# Side-chain swaps in a minibinder against an allene oxide cyclase barrel-like protein

The target, an allene oxide cyclase barrel-like domain-containing protein from Actinomycetes (possibly one domain of it): MINSYEDLVETTVSATTDIEDLQNIHVGQSGTYEHALFTRSGDKVATTSGGFKVLYRRESDQQFMAYLTNEVVFEDGSGTIRVAGWIDMGSLLSGNWAYYPSVGVSGRYLGQTGFMAWRPNNLGQEEGAEVKLIMFASAE

The starting 66-residue binder: SEKEEIEKKLKRIKKFLKSHPDQKGMRKLVKNIIDNAPFYSPEAINILLDWILDEVKEIEEEEKKK

Co-folded model of the target and the binder:
């Protein structure tokens, strides 16, 4: 059984970070956030909450690498998913999709794994992001 | 077959990645799919590969505009 959401819109409910300038990031900086996921027609699908921490600067290309965690709670009560992964902070503003592994924690997602794809609007110049999500069970 | 479809999509994506070394996130996802293929259903793999192909096509279309 596959649960797929191909065309979600993310909006920010709240966010707090000690990053003041994206051009001047430091290791140890962090943030927390809560977002909402909607269909294109405006129906709320889920609330997400989590945070990130900038953990190191990659020597090969000098990009700052952060680790994020995020919990997705579906509005219809069908269950929860946890998302976690590395953020290449330079790549987020390039217009490319970021892909994060996910695991089902409860409800219909229990025993499932998958991915969340994420892309900030207008290279991060506008509020919000595009999101895709897929959850599936192991092959039998 | 789904297996033949998967192989065709992977071949197309690998060709793109060879000429785009900057696509580190896409490369990582493709490696995960290959490494975990015995544990993912073919239907799920095909959906993930379609996500990647959509991104490939977007990038190629942007490159044509320049």
């Amino acid at each position: 059984m596959i649960n797929s959401y191909e065309d979600l819109v993310e909006t920010t409910v709240s966010a707090t970070t000690d990053i003041e300038d994206l051009q001047n990031i430091h290791v140890g900086q962090s943030g927390t956030y809560e977002h909402a996921l909607f269909t294109r027609s405006g129906d709320k699908v889920a609330t997400t909450s989590g945070g990130f921490k900038v953990l190191y600067r990659r020597e090969s290309d000098q990009q700052f690498m952060a680790y994020l965690t995020n919990e997705v709670v579906f509005e219809d009560g069908s269950g929860t998913i946890r998302v976690a992964g590395w953020i290449d902070m330079g790549s987020l503003l390039s217009g490319n999709w970021a892909y994060y592994p996910s695991v089902g924690v409860s409800g219909r997602y229990l025993g499932q794994t998958g991915f969340m794809a994420w892309r900030p609007n207008n290279l991060g110049q506008e509020e919000g992001a595009e999101v895709k999500l897929i959850m599936f069970a192991s092959a039998e | 077959s789904e297996k033949e479809e998967i192989e065709k999509k992977l071949k197309r994506i690998k060709k793109f990645l060879k000429s785009h070394p900057d696509q580190k996130g896409m490369r990582k996802l493709v490696k995960n799919i290959i490494d975990n293929a015995p544990f993912y259903s073919p239907e799920a793999i095909n959906i993930l590969l379609d996500w990647i192909l959509d991104e490939v096509k977007e990038i190629e279309e942007e490159e044509k505009k320049k």

The site lay across the target's strands and adjoining loops. Its Tyr99, Phe115, Ile134 and Phe136 formed a largely hydrophobic surface, accompanied by the charged Glu6, Arg119 and Lys132. The binder met it with helices 2 and 3 and their connecting loop.

All structures and outcomes here are predictions, with no measured affinities behind them. A script made each mutant from the reference, the best binder up to that point.

## 1. Lys18 and Glu58

With glutamate in place of Lys18 and lysine in place of Glu58, the modelled interaction got much weaker. Position 18, on helix 1, had no steady contact either way. On helix 3, Glu58 had formed a salt bridge with target Arg119, so lysine put like charges together, probably the costlier change.

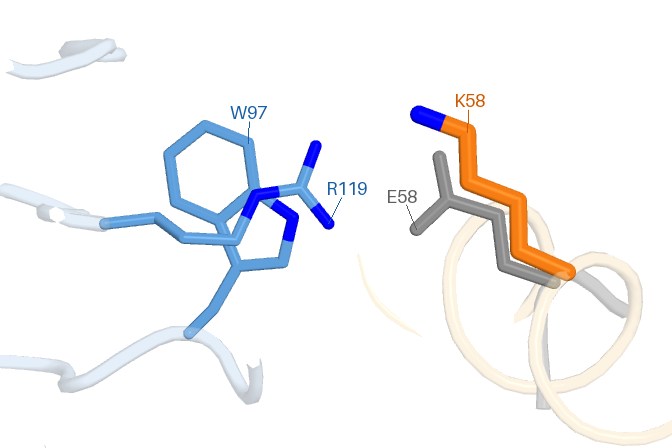
Lysine (orange) in place of Glu58 (gray), with target Trp97 and Arg119 (blue). Throughout, dashed lines are the polar contacts of just the one model drawn; the text counts only contacts that most of the models share.

## 2. Leu48 and Trp51

Alanine in place of Leu48 and phenylalanine in place of Trp51 greatly weakened the modelled interaction. Both original helix 3 residues had rested against target Phe115 and Ile134, and Trp51 had hydrogen-bonded to target Glu6. The mutant could not be placed reliably, plausibly because shrinking both hollowed out the interface.

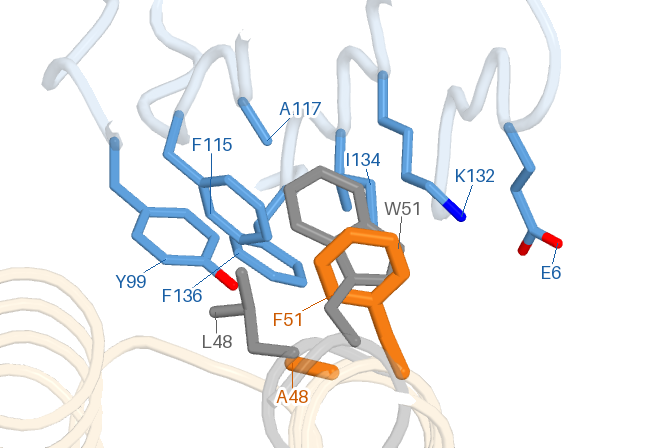
Phenylalanine in place of Trp51 and alanine in place of Leu48, with target Glu6, Tyr99, Phe115 and Ile134.

## 3. Tyr40 and Ala44

Phenylalanine in place of Tyr40, with methionine in place of Ala44, made the modelled interaction far weaker. Tyr40, in the loop, and Ala44, on helix 3, had both contacted target Phe136. Methionine may have crowded that spot, but the pose was too uncertain to tell.

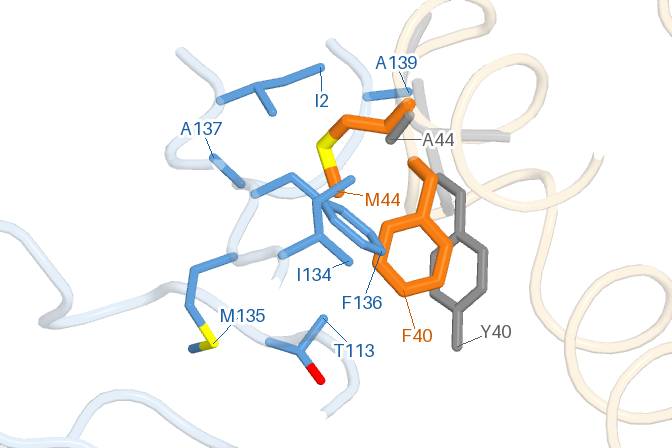
Phenylalanine in place of Tyr40 and methionine in place of Ala44, overlaid on the reference pose near target Ile134 and Phe136.

## 4. Gln23 and Glu43

The modelled interaction weakened sharply with glutamate in place of Gln23 and tyrosine in place of Glu43. The loop residue Gln23 had grazed target Asn96, while Glu43, on helix 3, had lain against target Ile2. No dependable pose emerged, and these modest contacts do not explain why.

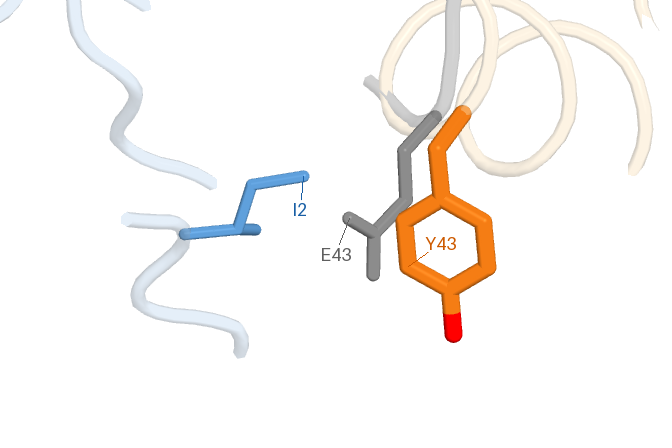
Tyrosine in place of Glu43, overlaid on the reference pose beside target Ile2.

## 5. Glu43 and Glu58

Tryptophan in place of both Glu43 and Glu58 left the modelled interaction much weaker. The binder's placement became uncertain. Tryptophan could not preserve the salt bridge to target Arg119, though bulk beside target Ile2 may also have hurt.

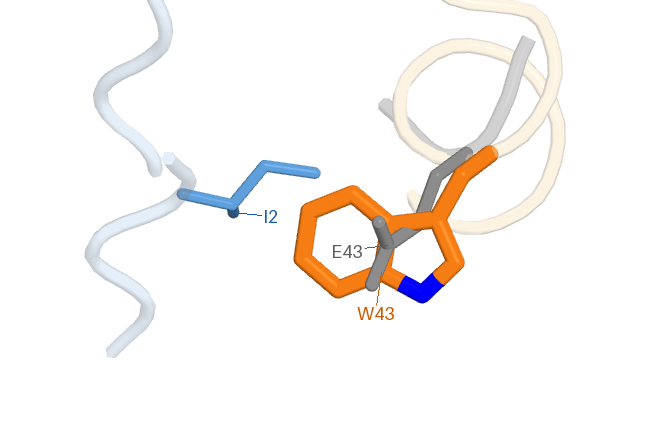
Tryptophan in place of Glu43, overlaid on the reference pose beside target Ile2.

## 6. Tyr40 and Trp51

This mutant carried tryptophan in place of Tyr40 and methionine in place of Trp51, and its modelled interaction was far weaker. It had no trustworthy pose. Methionine lacks the broad ring and NH with which Trp51 had engaged the target's strands and Glu6, a plausible but unisolated cause.

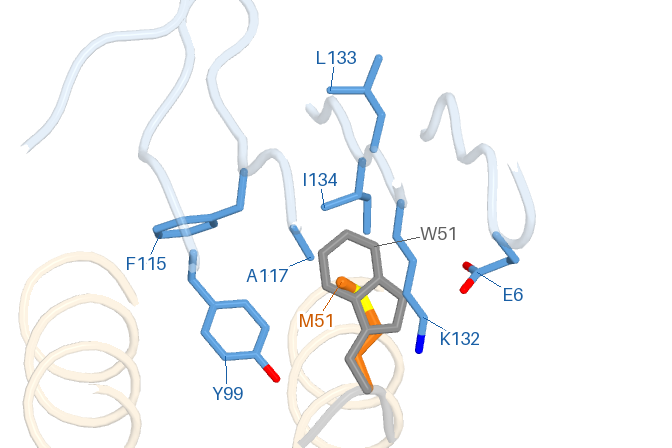
Methionine in place of Trp51, overlaid on the reference pose among target Glu6, Tyr99, Phe115 and Lys132.

## 7. Gly25 and Lys64

With alanine in place of both Gly25 and Lys64, the modelled interaction got stronger, and this mutant became the reference. Gly25, on helix 2, had brushed target Tyr99; alanine also brushed target Trp97. Position 64 had no lasting contact before or after. Alanine may have steadied the helices, but neither swap was tested alone.

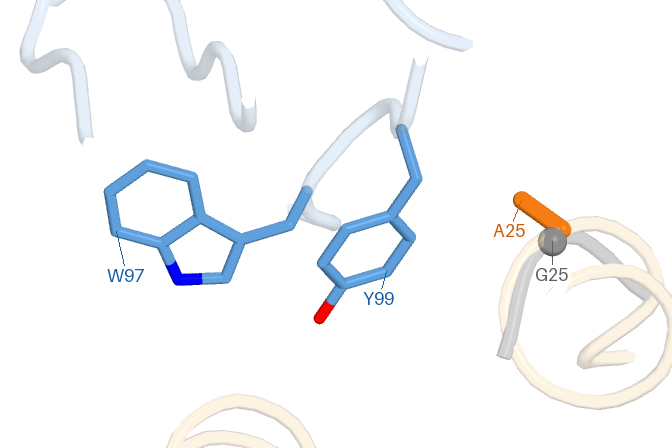
Alanine in place of Gly25, with target Trp97 and Tyr99.

## 8. Phe39

Lysine in place of Phe39 strengthened the modelled interaction and was carried forward. This position, ending helix 2, kept its backbone hydrogen bond to target Ala139 and added a backbone-mediated one to target Ser138. Phenylalanine had made no steady packing contact with the target, so there was probably little to lose.

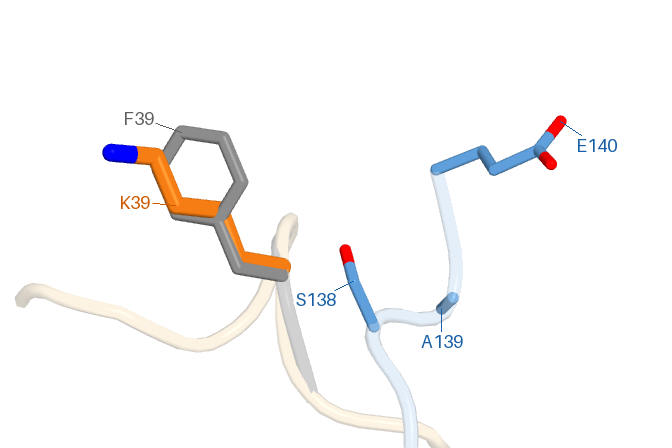
Lysine in place of Phe39, with target Ser138, Ala139 and Glu140.

## 9. Tyr40 and Ser41

Tryptophan in place of Tyr40 and proline in place of Ser41 gave a stronger modelled interaction, and both joined the reference. Trp40 retained the contacts with target Phe115 and Phe136 and reached target Ser138. Ser41 had only skimmed target Ile2 and Ala139, whereas proline settled against Phe136. Broader packing and a stiffer loop may have outweighed binder Ile47's lost contact with target Ile2.

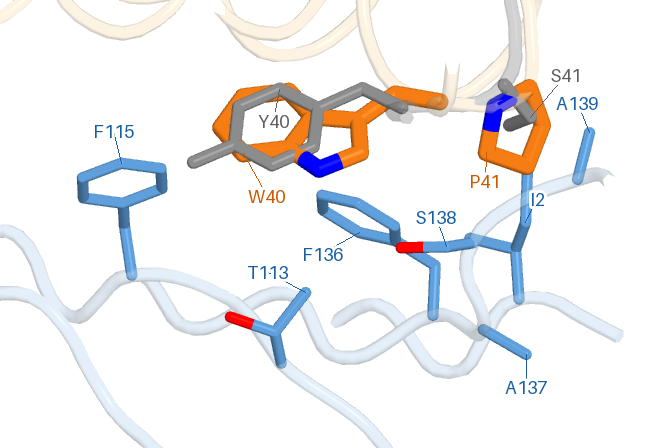
Tryptophan in place of Tyr40 and proline in place of Ser41, with target Phe115, Phe136 and Ser138.

## 10. Trp51 and Ile52

The modelled interaction became much weaker with serine in place of Trp51 and valine in place of Ile52. No reliable pose remained. Ile52 had scarcely reached target Tyr99, so losing the extensively packed indole seemed the likelier cause.

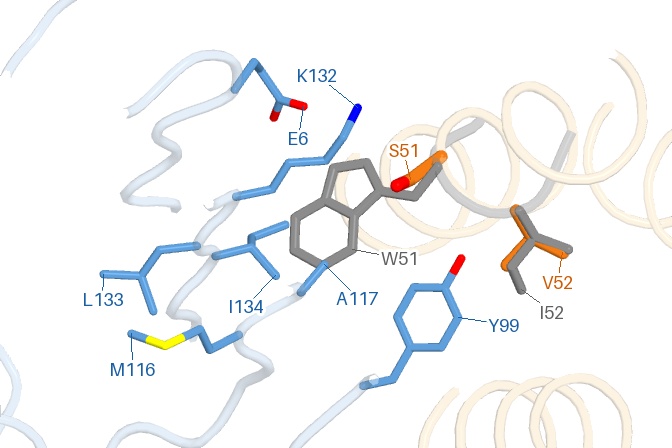
Serine in place of Trp51 and valine in place of Ile52, overlaid on the reference pose near target Glu6, Tyr99 and Ile134.

## 11. Ala25 and Glu55

Lysine in place of Ala25, together with isoleucine in place of Glu55, weakened the modelled interaction greatly. Lys25 made only glancing contacts. Ile55 still touched target Trp97 but lacked glutamate's hydrogen bonds to that residue's backbone and to target Tyr99. Binder Lys24 also lost its salt bridge to target Asp61. These polar losses probably contributed.

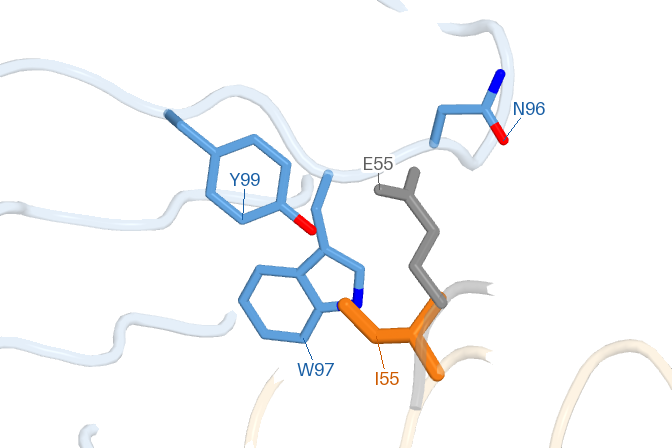
Isoleucine in place of Glu55, with target Asn96, Trp97 and Tyr99.

## 12. Lys39

Tyrosine in place of Lys39 left the modelled interaction about the same, and the reference stood. The backbone bond to target Ala139 survived, while binder Trp40 lost contact with target Ser138 at no evident cost.

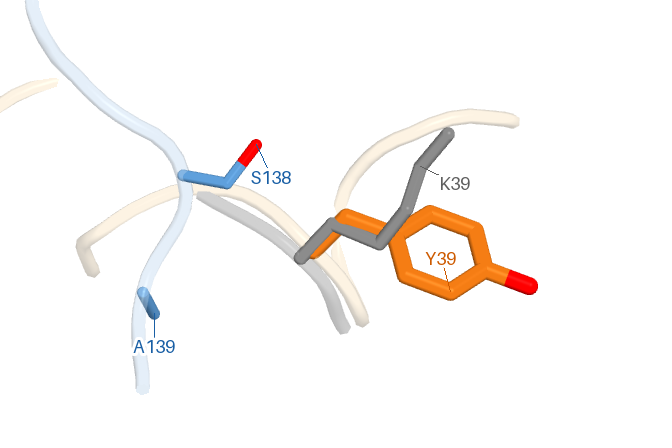
Tyrosine in place of Lys39, with target Ser138 and Ala139.

## 13. Lys39

With alanine in place of Lys39, the modelled interaction was essentially unchanged, so lysine stayed. The contacts matched those of the tyrosine mutant, suggesting that this position worked through its backbone. That left lysine's earlier advantage over phenylalanine without a clear explanation.

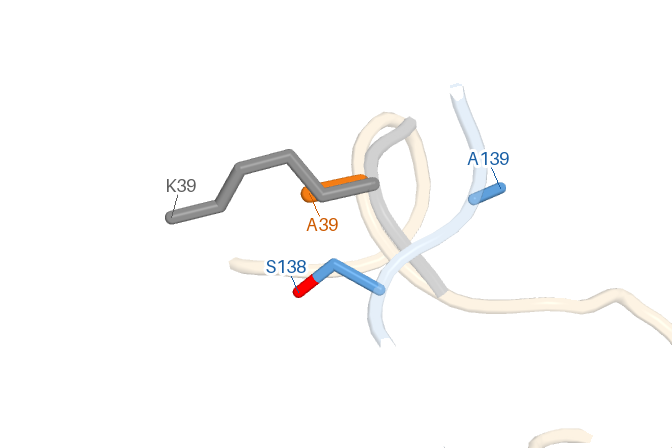
Alanine in place of Lys39, with target Ser138 and Ala139.

## 14. Asn32 and Glu43

Phenylalanine in place of Asn32 and tyrosine in place of Glu43 produced a far weaker modelled interaction. Phe32, on helix 2, met target Phe115 more fully than asparagine had, and Tyr43 still touched target Ile2. Binder Trp40 lost target Ser138, but that had been harmless before, so the contacts do not account for the drop.

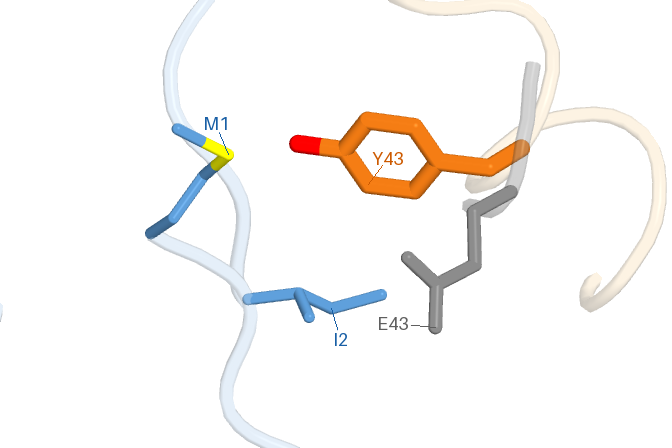
Tyrosine in place of Glu43, with target Ile2.

## 15. Trp51

Histidine in place of Trp51 made the modelled interaction much weaker. It kept the hydrogen bond to target Glu6 and contact with target Lys132, but lost the target's Tyr99, Phe115, Ala117, Leu133 and Ile134. This lone swap suggested that the hydrogen bond could not stand in for the indole's broad packing.

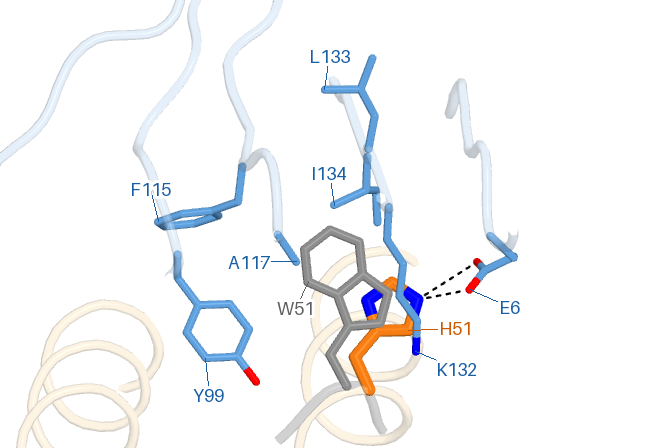
Histidine in place of Trp51, with target Glu6, Tyr99, Phe115 and Lys132.

## 16. Lys39 and Trp51

With isoleucine in place of both Lys39 and Trp51, the modelled interaction got far weaker. Ile39 preserved the backbone bond to target Ala139, but Ile51 reached only target Lys132. Hydrophobicity alone was apparently insufficient there, despite added packing by binder Pro41, Ile47 and Leu48.

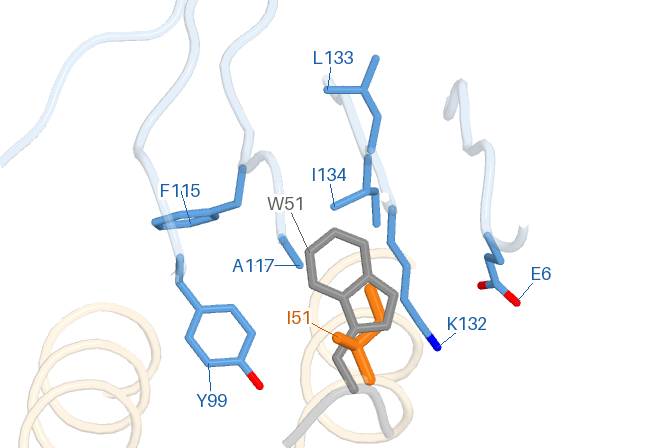
Isoleucine in place of Trp51, with target Tyr99, Phe115, Lys132 and Ile134.

## 17. Lys31

Glutamate in place of Lys31 made no appreciable difference to the modelled interaction and was not kept. Neither side chain at this helix 2 position steadily engaged the target, which probably explains why reversing the charge was tolerated.

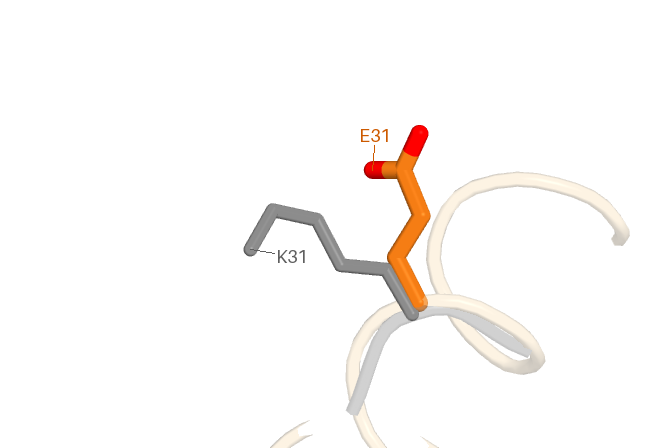
Glutamate in place of Lys31, with no target residue near enough to draw.

## 18. Gln23 and Ala25

With threonine in place of Gln23 and glycine in place of Ala25, the modelled interaction held about level, and the reference was retained. Only faint contacts with target Asn96 and Trp97 disappeared. Unless threonine compensated, Ala25 probably mattered little in this background.

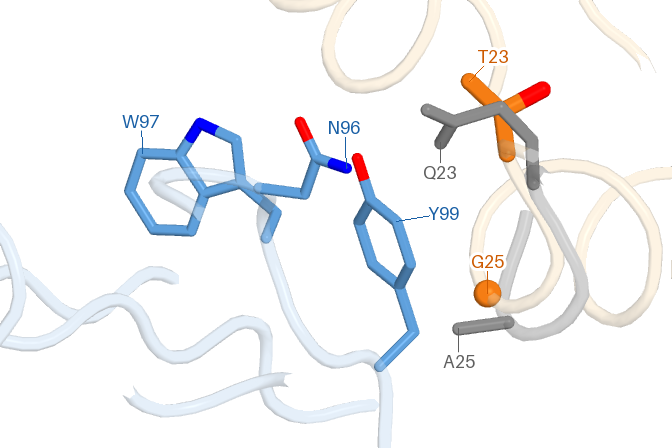
Glycine in place of Ala25 and threonine in place of Gln23, with target Asn96, Trp97 and Tyr99.

## The final design and what the target wants

The best design was mutant 9: SEKEEIEKKLKRIKKFLKSHPDQKAMRKLVKNIIDNAPKWPPEAINILLDWILDEVKEIEEEEAKK

It carried alanine in place of Gly25 and Lys64, lysine in place of Phe39, tryptophan in place of Tyr40 and proline in place of Ser41. Its modelled interaction was far stronger than the starting binder's, and its interface was confidently predicted.

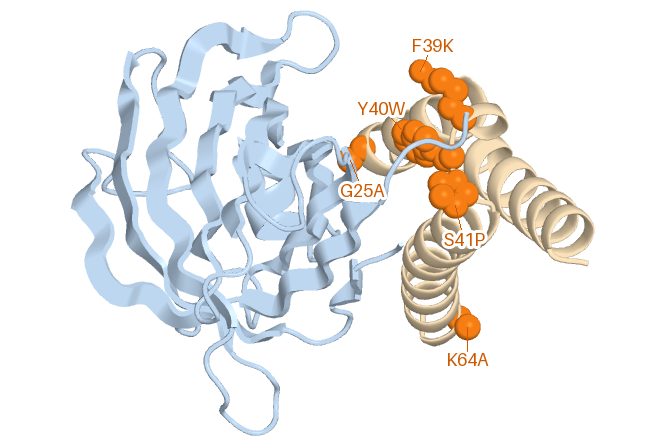
The final complex, with the target pale blue, the binder pale orange and side chains changed from the start as orange spheres.

The predictions favored a hydrophobic core built on binder Trp51, broad enough to span the target's strands while hydrogen-bonding to its Glu6. Binder Leu29, Ala44, Ile47 and Leu48 completed that packing, and the loop pair Trp40 and Pro41 suited target Phe136. Around the core, they favored keeping binder Glu55 for hydrogen bonds to target Trp97 and Tyr99, and binder Glu58 opposite target Arg119, though neither was changed alone. Binder Lys24 and Asp54 made salt bridges to target Asp61 and Lys132, respectively, but were never varied. Binder position 39 accepted lysine, tyrosine or alanine.

The predictions argued most clearly against a smaller residue at binder position 51. On the evidence of paired swaps only, they also disfavored aromatics at 43, extra bulk at 44, trimming Leu48, and losing the acids at 55 or 58.